Side-chain edits at the interface between a minibinder and Neut_1662

The target is Neut_1662, a UPF0102 family protein from Nitrosomonas eutropha, paired here with a helical minibinder of 94 residues.

Target sequence: MSSTKNKGSDAEQQATIFLQQQQLTLLEKNYRCRFGEIDLIMQDGDTVVFVEVRMRVNQLFGGAAASITPAKQLKLTRAARHYLARCDEDFPCRFDAILISGNREIEWIQNAFDEG

Starting binder sequence: SEYRRYFRKFNRKLQENGGNIESEELKEAALKAVIAFAREAGISEEDIEEVVKYFYEQLPEAVKEVRERGFTPALAFFRLAFRILKLIRRKRRR

The site spans three stretches of the target: Q20 to L27, Q43 to V48, and Y83 to P92. It mixes nonpolar side chains, including L27, V48 and F91, with the acidic D46, D88, E89 and D90. The binder faces it mainly with helix 1, helix 4 and the loop preceding helix 4. All structures and effects on binding are computed rather than measured, and may be mistaken. Each variant edits the best binder so far, called the template, and is compared with it.

1. R4->Y replaces a helix 1 arginine that forms a salt bridge with target D44, lies against Q23 and hydrogen-bonds to its backbone. The edit is expected to help, and the variant becomes the template. The tyrosine bonds to the backbone of target Q20 and rests against Q20, Q23 and L24. Broader packing by the ring probably outweighs the lost charge pair.

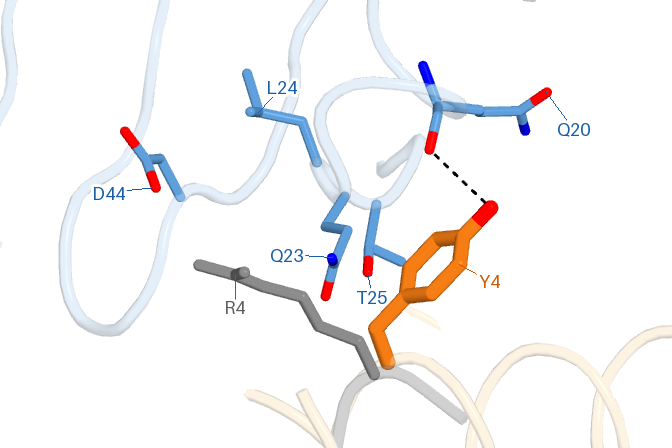
R4->Y beside target Q20, Q23, L24, T25 and D44, with the old side chain gray, the new one orange and target residues blue. Throughout, dashed lines are the polar contacts of just the one model drawn; only those that persist from model to model count as bonds in the text.

2. R8->S + N11->E + V52->I alters two positions in helix 1 and one in helix 3, none in steady contact with the target in the template. The modelled interaction gets stronger, and all three edits are carried forward. The new residues also make no lasting contact, while binder F78 gains target V48 and binder Y4 stops packing against Q20. These shifts neither clearly explain the gain nor single out an edit.

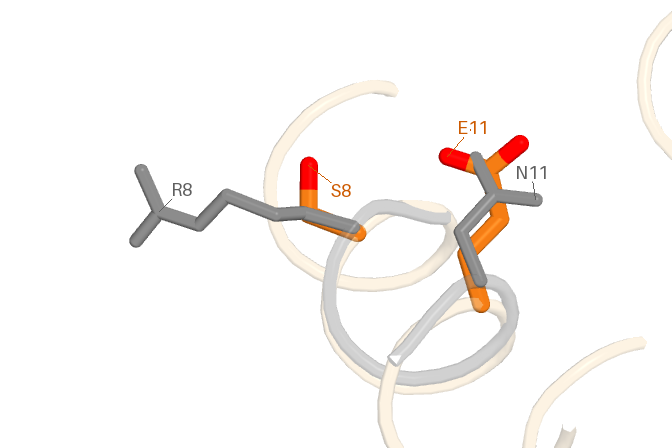
N11->E and R8->S, with no target residue near enough to draw.

3. F82->W enlarges a helix 4 ring that lies against target D46, E89, D90, F91 and P92. The modelled interaction is essentially unchanged, so the template stays. Tryptophan keeps the same neighbours and adds a hydrogen bond to D90. Either ring seems to cover this patch adequately.

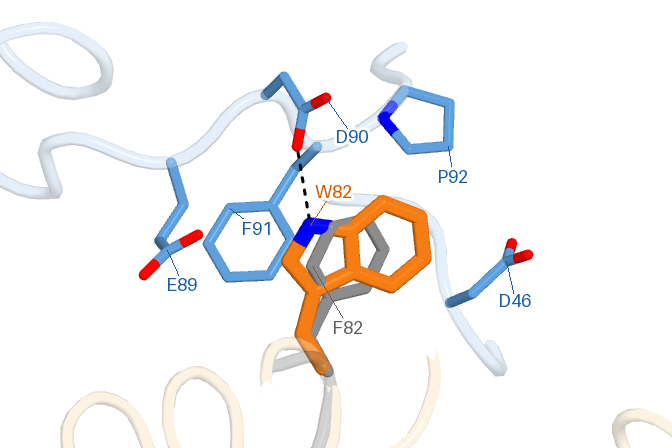
F82->W among target D46, E89, D90, F91 and P92.

4. Y4->R + E49->P removes the tyrosine that touches target Q23, L24 and the Q20 backbone, along with a helix 3 glutamate outside the interface. This variant is expected to bind about as well as the template and is not kept. Arginine meets target Q23 and bonds to the L24 backbone, while binder R79 gains a salt bridge to E89. These contacts may offset the loss of the ring.

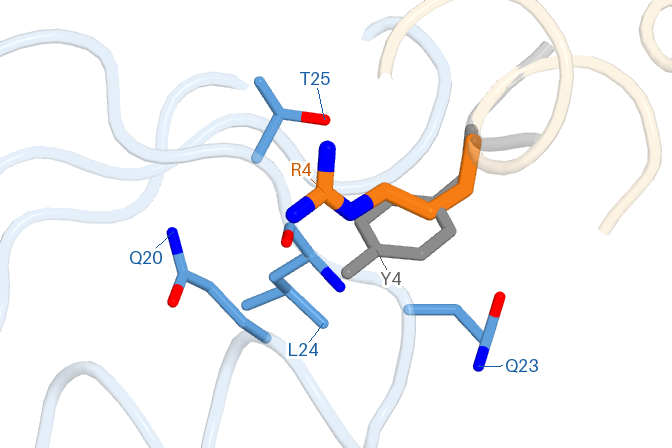
Y4->R beside target Q20, Q23, L24 and T25.

5. A74->P changes a small residue, early in helix 4, that sits against target L27. The edit is expected to make little difference, and alanine stays. Proline still touches L27, probably because it is compact and its constrained backbone is tolerated near the start of a helix.

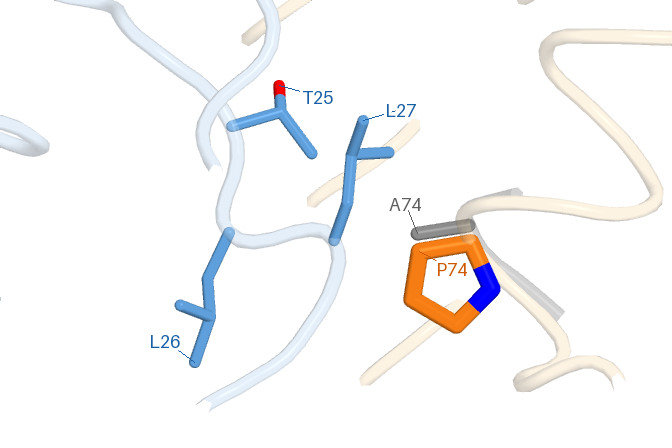
A74->P beside target T25, L26 and L27.

6. F82->L puts an aliphatic side chain in place of the ring covering target D46 and E89 through P92. The result is expected to be a much weaker binder. Leucine reaches only F91; binder F78 also loses target V48, and binder R79 loses F91. Hydrophobicity alone appears insufficient where a broad, flat ring can span the target's loops.

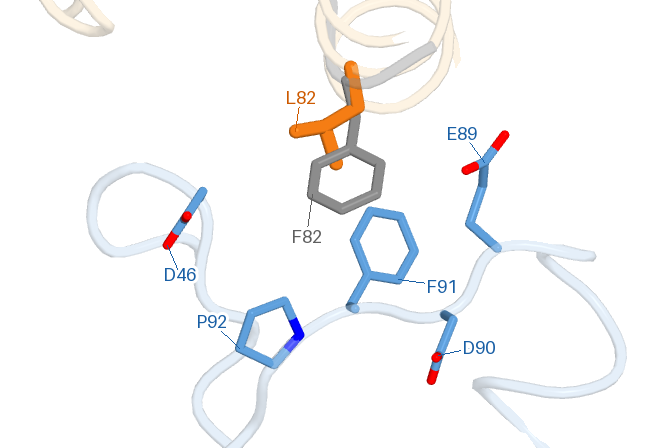
F82->L among target D46, E89, D90, F91 and P92.

7. F78->S + R83->K edits helix 4, where the phenylalanine contacts target L27, Q43, D46, V48 and F91, and the arginine grazes E89. The modelled interaction gets far weaker. The binder can no longer be placed reliably, so its contacts are uncertain. Losing the central ring is a likelier cause than exchanging one positive residue for another, though neither edit is tested alone.

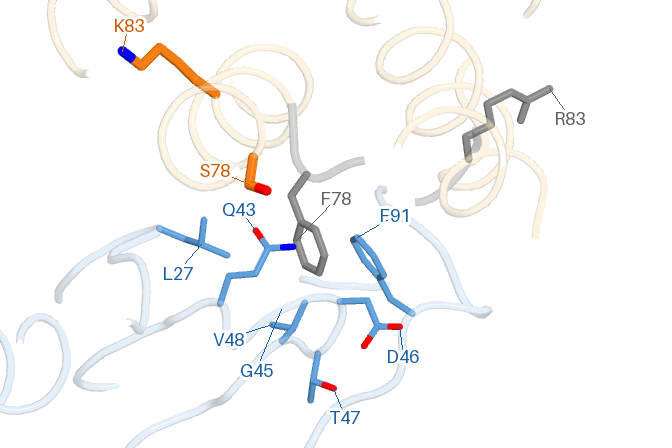
F78->S and R83->K with target L27, Q43, G45, D46, T47, V48 and F91.

8. Y4->R + T72->S + K86->R involves the tyrosine beside target Q20, Q23 and L24, a loop threonine bonded to the L27 backbone, and a helix 4 lysine paired with E89. Together the edits are expected to hurt. Binder R4 lies against Q20 and Q23 and bonds to the L24 backbone, while the other replacements preserve their predecessors' bonds. The contacts offer no clear cause.

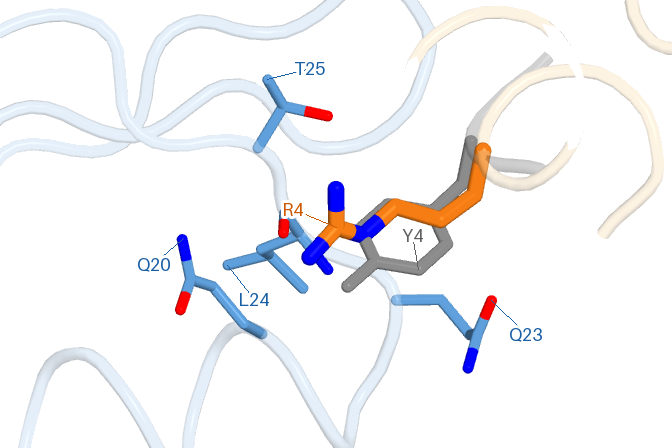
Y4->R near target Q20, Q23, L24 and T25.

9. Y4->R + K86->R replaces the same tyrosine, near target Q23, and the same lysine, paired with E89, but leaves the threonine. The modelled interaction gets weaker, so the decline does not require serine at 72. The arginines keep the Q20 backbone bond and the E89 salt bridge, but binder F78 loses V48 and binder F82 loses E89 and D90. Since Y4->R is tolerated in variant 4, suspicion falls on K86->R, although E49->P complicates that comparison.

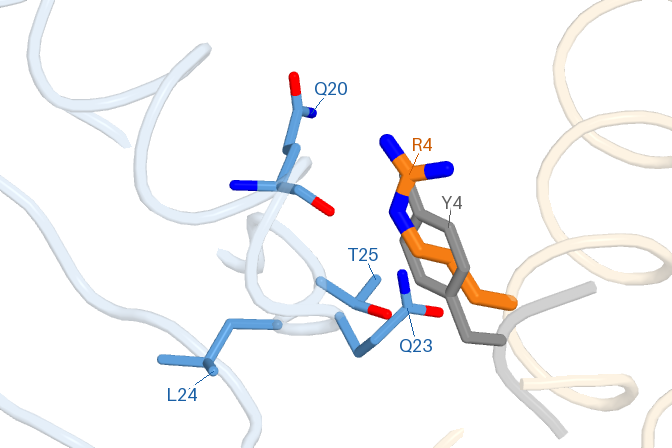
Y4->R with target Q20, Q23, L24 and T25.

10. F37->L + A74->Y shrinks a helix 2 residue touching target D46 and enlarges the alanine against L27. This pair is expected to hurt greatly. Leucine loses D46, and tyrosine keeps L27, while binder Y4 shifts from target L24 to T25. Crowding at position 74, the missing helix 2 contact, or both could be responsible.

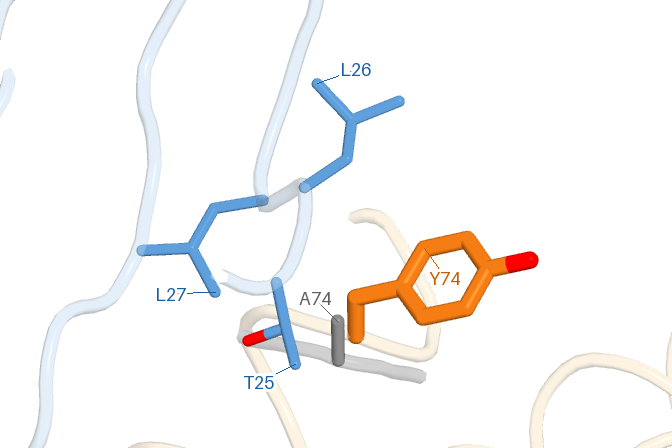
A74->Y beside target T25, L26 and L27.

11. R69->D + R79->D + K86->N replaces three basic residues. In the template, R69 brushes target R86, R79 lies against target C87 and F91 and bonds to the C87 backbone, and K86 pairs with target E89. The variant is expected to be a far weaker binder. No dependable binding arrangement emerges, plausibly because the added carboxylates and lost positive charge disfavor approach to the target's acidic loop.

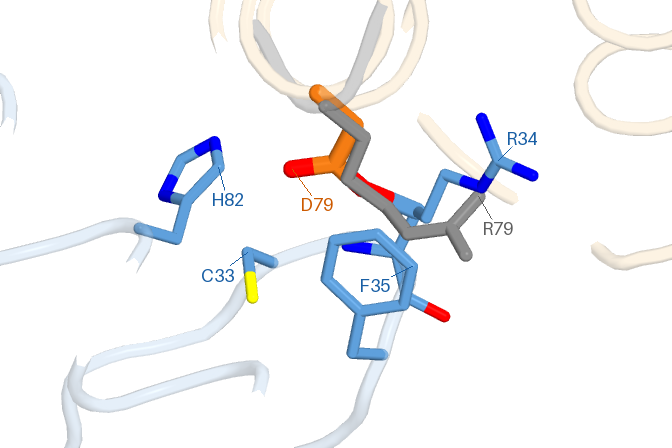
R79->D, with the template overlaid on the variant's pose, near target C33, R34, F35 and H82.

12. R79->W exchanges only the helix 4 arginine that contacts target C87 and F91. The modelled interaction gets weaker. Tryptophan retains F91 and the C87 backbone bond but no longer packs against C87, and binder Y4 loses its bond to Q20. A flexible, positive side chain may suit the edge of this acidic loop better than a rigid, neutral ring.

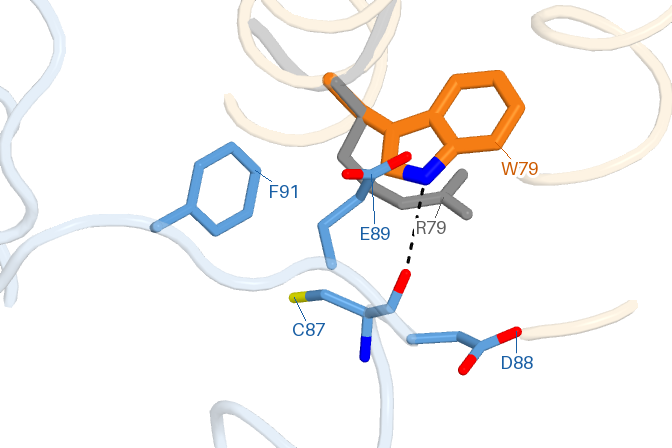
R79->W beside target C87, D88, E89 and F91.

13. Y4->K + K53->E + F82->A removes the rings facing target Q23 and L24 and the E89 to P92 loop, and reverses a helix 3 charge outside the interface. The combination is expected to hurt severely. Binder K4 contacts only Q20, A82 only F91, and E53 nothing steadily. The lost coverage at 82 echoes variant 6 and probably contributes, though the other edits may too.

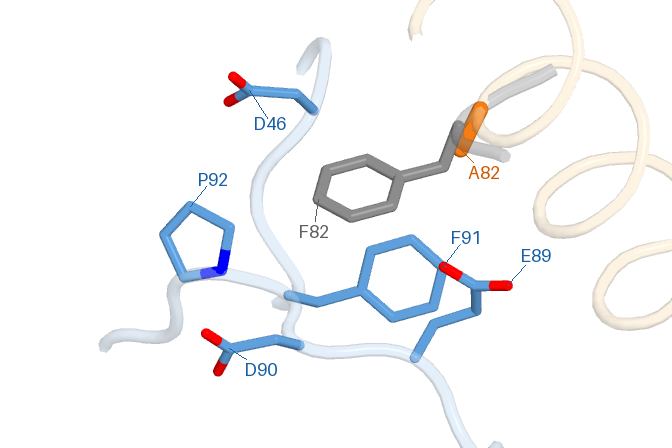
F82->A among target D46, E89, D90, F91 and P92.

14. Y3->S + F7->T + F82->W changes two helix 1 rings, which contact target Q43 and T25 respectively, and the ring over the target's F91 loop. This is expected to be a weaker binder. Serine loses both packing and a hydrogen bond with Q43, threonine still reaches T25, and tryptophan adds a bond to D90. Because F82->W alone is neutral, the smaller helix 1 residues are the likely cost.

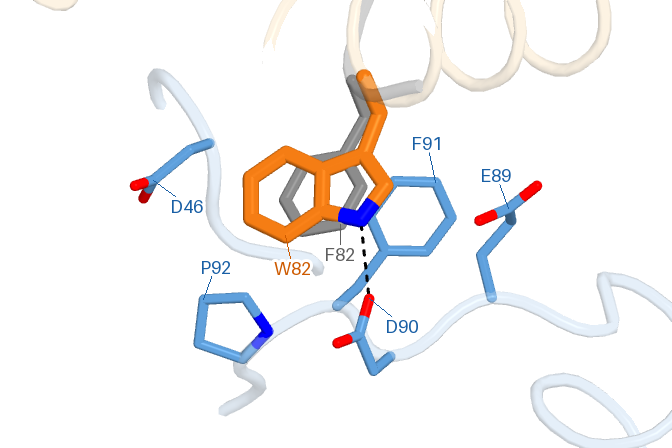
F82->W with target D46, E89, D90, F91 and P92.

15. G70->Q + T72->M alters the binder loop, where glycine skims target R86 and threonine bonds to the L27 backbone. The edits are expected to hurt. Glutamine makes only marginal contact with R86, as does methionine with L27 and E28, and the backbone bond disappears. Loss of the threonine hydroxyl may matter, as may loss of glycine's backbone freedom.

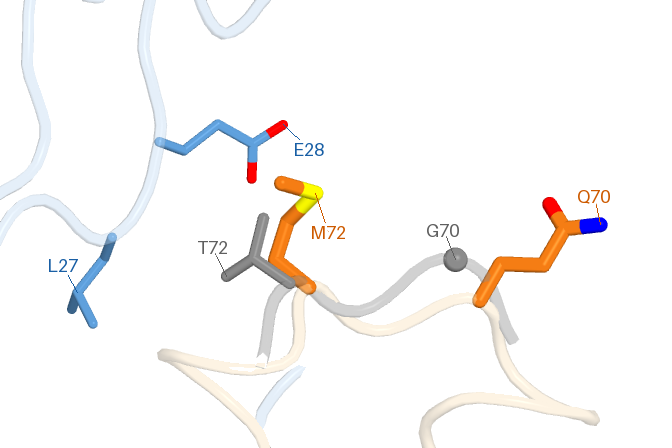
T72->M and G70->Q near target L27 and E28.

16. F71->Y + T72->V + F82->L changes the loop ring resting on target R86, the threonine bonded to L27, and the ring covering D46 and the F91 loop. The modelled interaction gets much weaker, and the binder's position becomes uncertain. F82->L is very costly by itself, so the effect of the binder's loop edits cannot be separated.

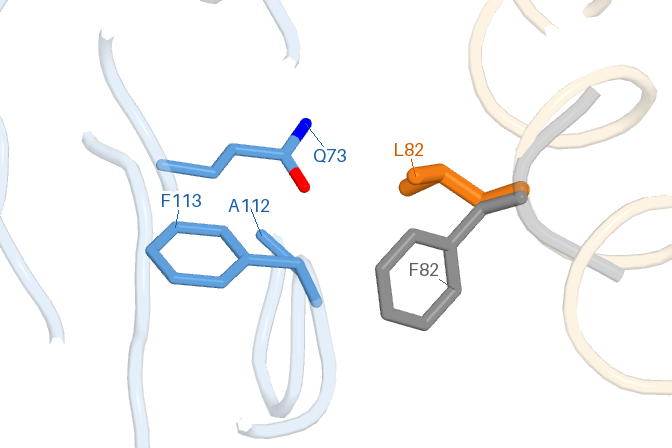
F82->L, with the template overlaid on the variant's pose, near target Q73, A112 and F113.

17. S1->N + Y3->K + F82->W replaces the terminal serine, whose backbone bonds to target Q23, the tyrosine at Q43, and the ring over the F91 loop. The variant is expected to be a slightly weaker binder. Asparagine has no stable partner, lysine meets target G45 instead of Q43, and binder F7 loses T25. Tryptophan retains the contacts of position 82, suggesting that the small cost arises at the binder's N-terminal end.

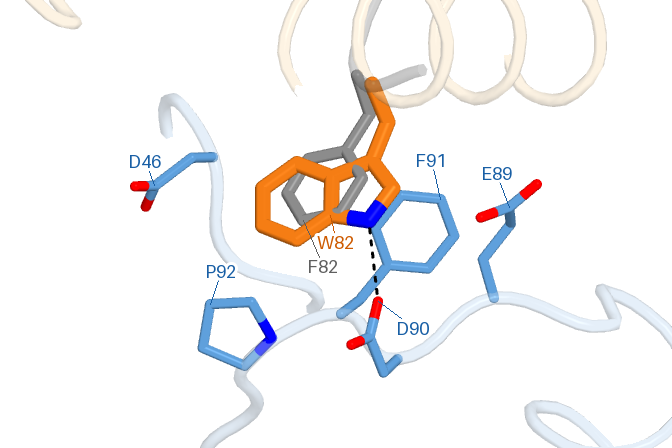
F82->W beside target D46, E89, D90, F91 and P92.

18. E2->A + F82->W removes a helix 1 glutamate with no steady contact and enlarges the ring against target D46 and E89 through P92. The modelled interaction gets slightly stronger, making this the template. Tryptophan covers the same patch, without the D90 hydrogen bond. Binder R79 gains a salt bridge to E89 and G70 a backbone bond to target R86, while binder Y3 loses its bond to Q43. As F82->W alone is neutral, removing a negative charge may help against this acidic site, by itself or together with the larger ring.

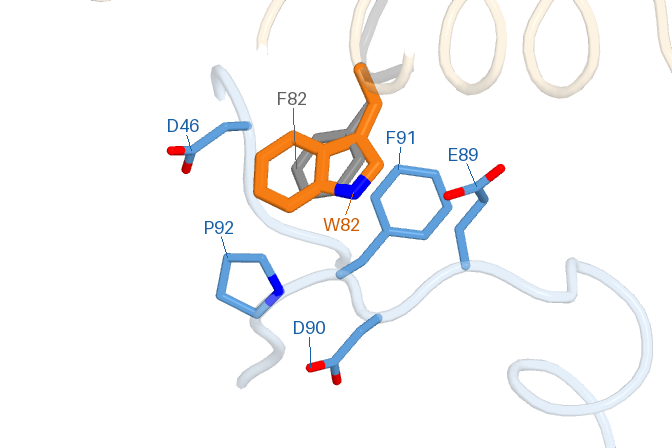
F82->W near target D46, E89, D90, F91 and P92.

19. A74->L + W82->Y edits the alanine against target L27 and the tryptophan covering D46 and E89 through P92. These edits are expected to hurt badly. Leucine only grazes L26 and L27, and nearby binder T72 loses its bond to L27. Tyrosine keeps D46, F91 and P92 and bonds to the D90 backbone, but loses E89. Bulk at 74 is a plausible cause, as in variant 10, although neither variant isolates it.

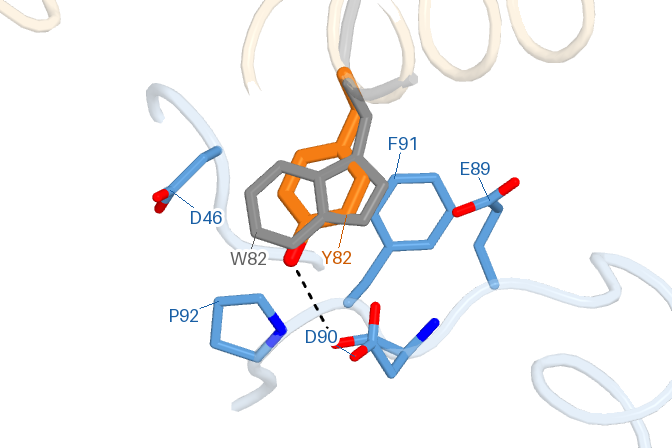
W82->Y among target D46, E89, D90, F91 and P92.

The best design is variant 18, which carries E2->A + R4->Y + R8->S + N11->E + V52->I + F82->W. It is expected to be a much stronger binder than the starting design, and its interface is predicted with confidence.

Final binder sequence: SAYYRYFSKFERKLQENGGNIESEELKEAALKAVIAFAREAGISEEDIEEVIKYFYEQLPEAVKEVRERGFTPALAFFRLAWRILKLIRRKRRR

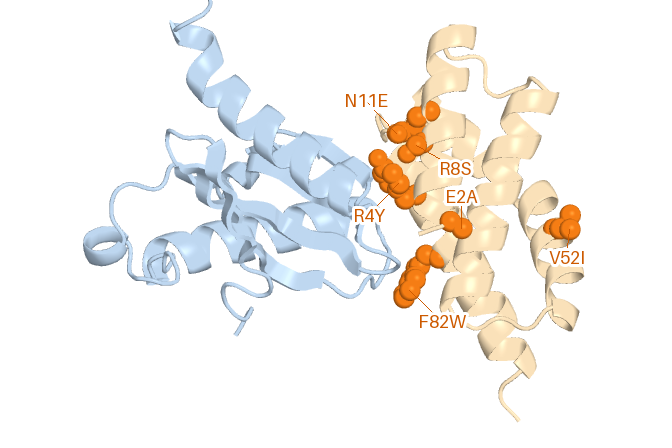
The final complex, with the target pale blue, the binder pale orange and side chains that differ from the start as orange spheres.

The predictions favor a binder with an aromatic core on helix 4: F78 against target L27, V48 and F91, and phenylalanine or tryptophan at 82 across target D46 and E89 through P92. Around this core they favor positive residues, with binder R79, R83 and K86 facing target E89. On helix 1, tyrosine at 4 improves on the starting arginine, though that advantage depends on context, and the rings at 3 and 7 appear worth retaining. Near target L27, the preferred arrangement seems to be a hydroxyl side chain at binder position 72 and a compact residue, alanine or proline, at 74.

The clearest changes to avoid are a smaller, nonaromatic residue at 82 and tryptophan at 79. Combined edits also argue, less directly, against losing the ring at 78, adding bulk at 74, replacing K86 with arginine, or placing acidic side chains opposite the target's acidic loop.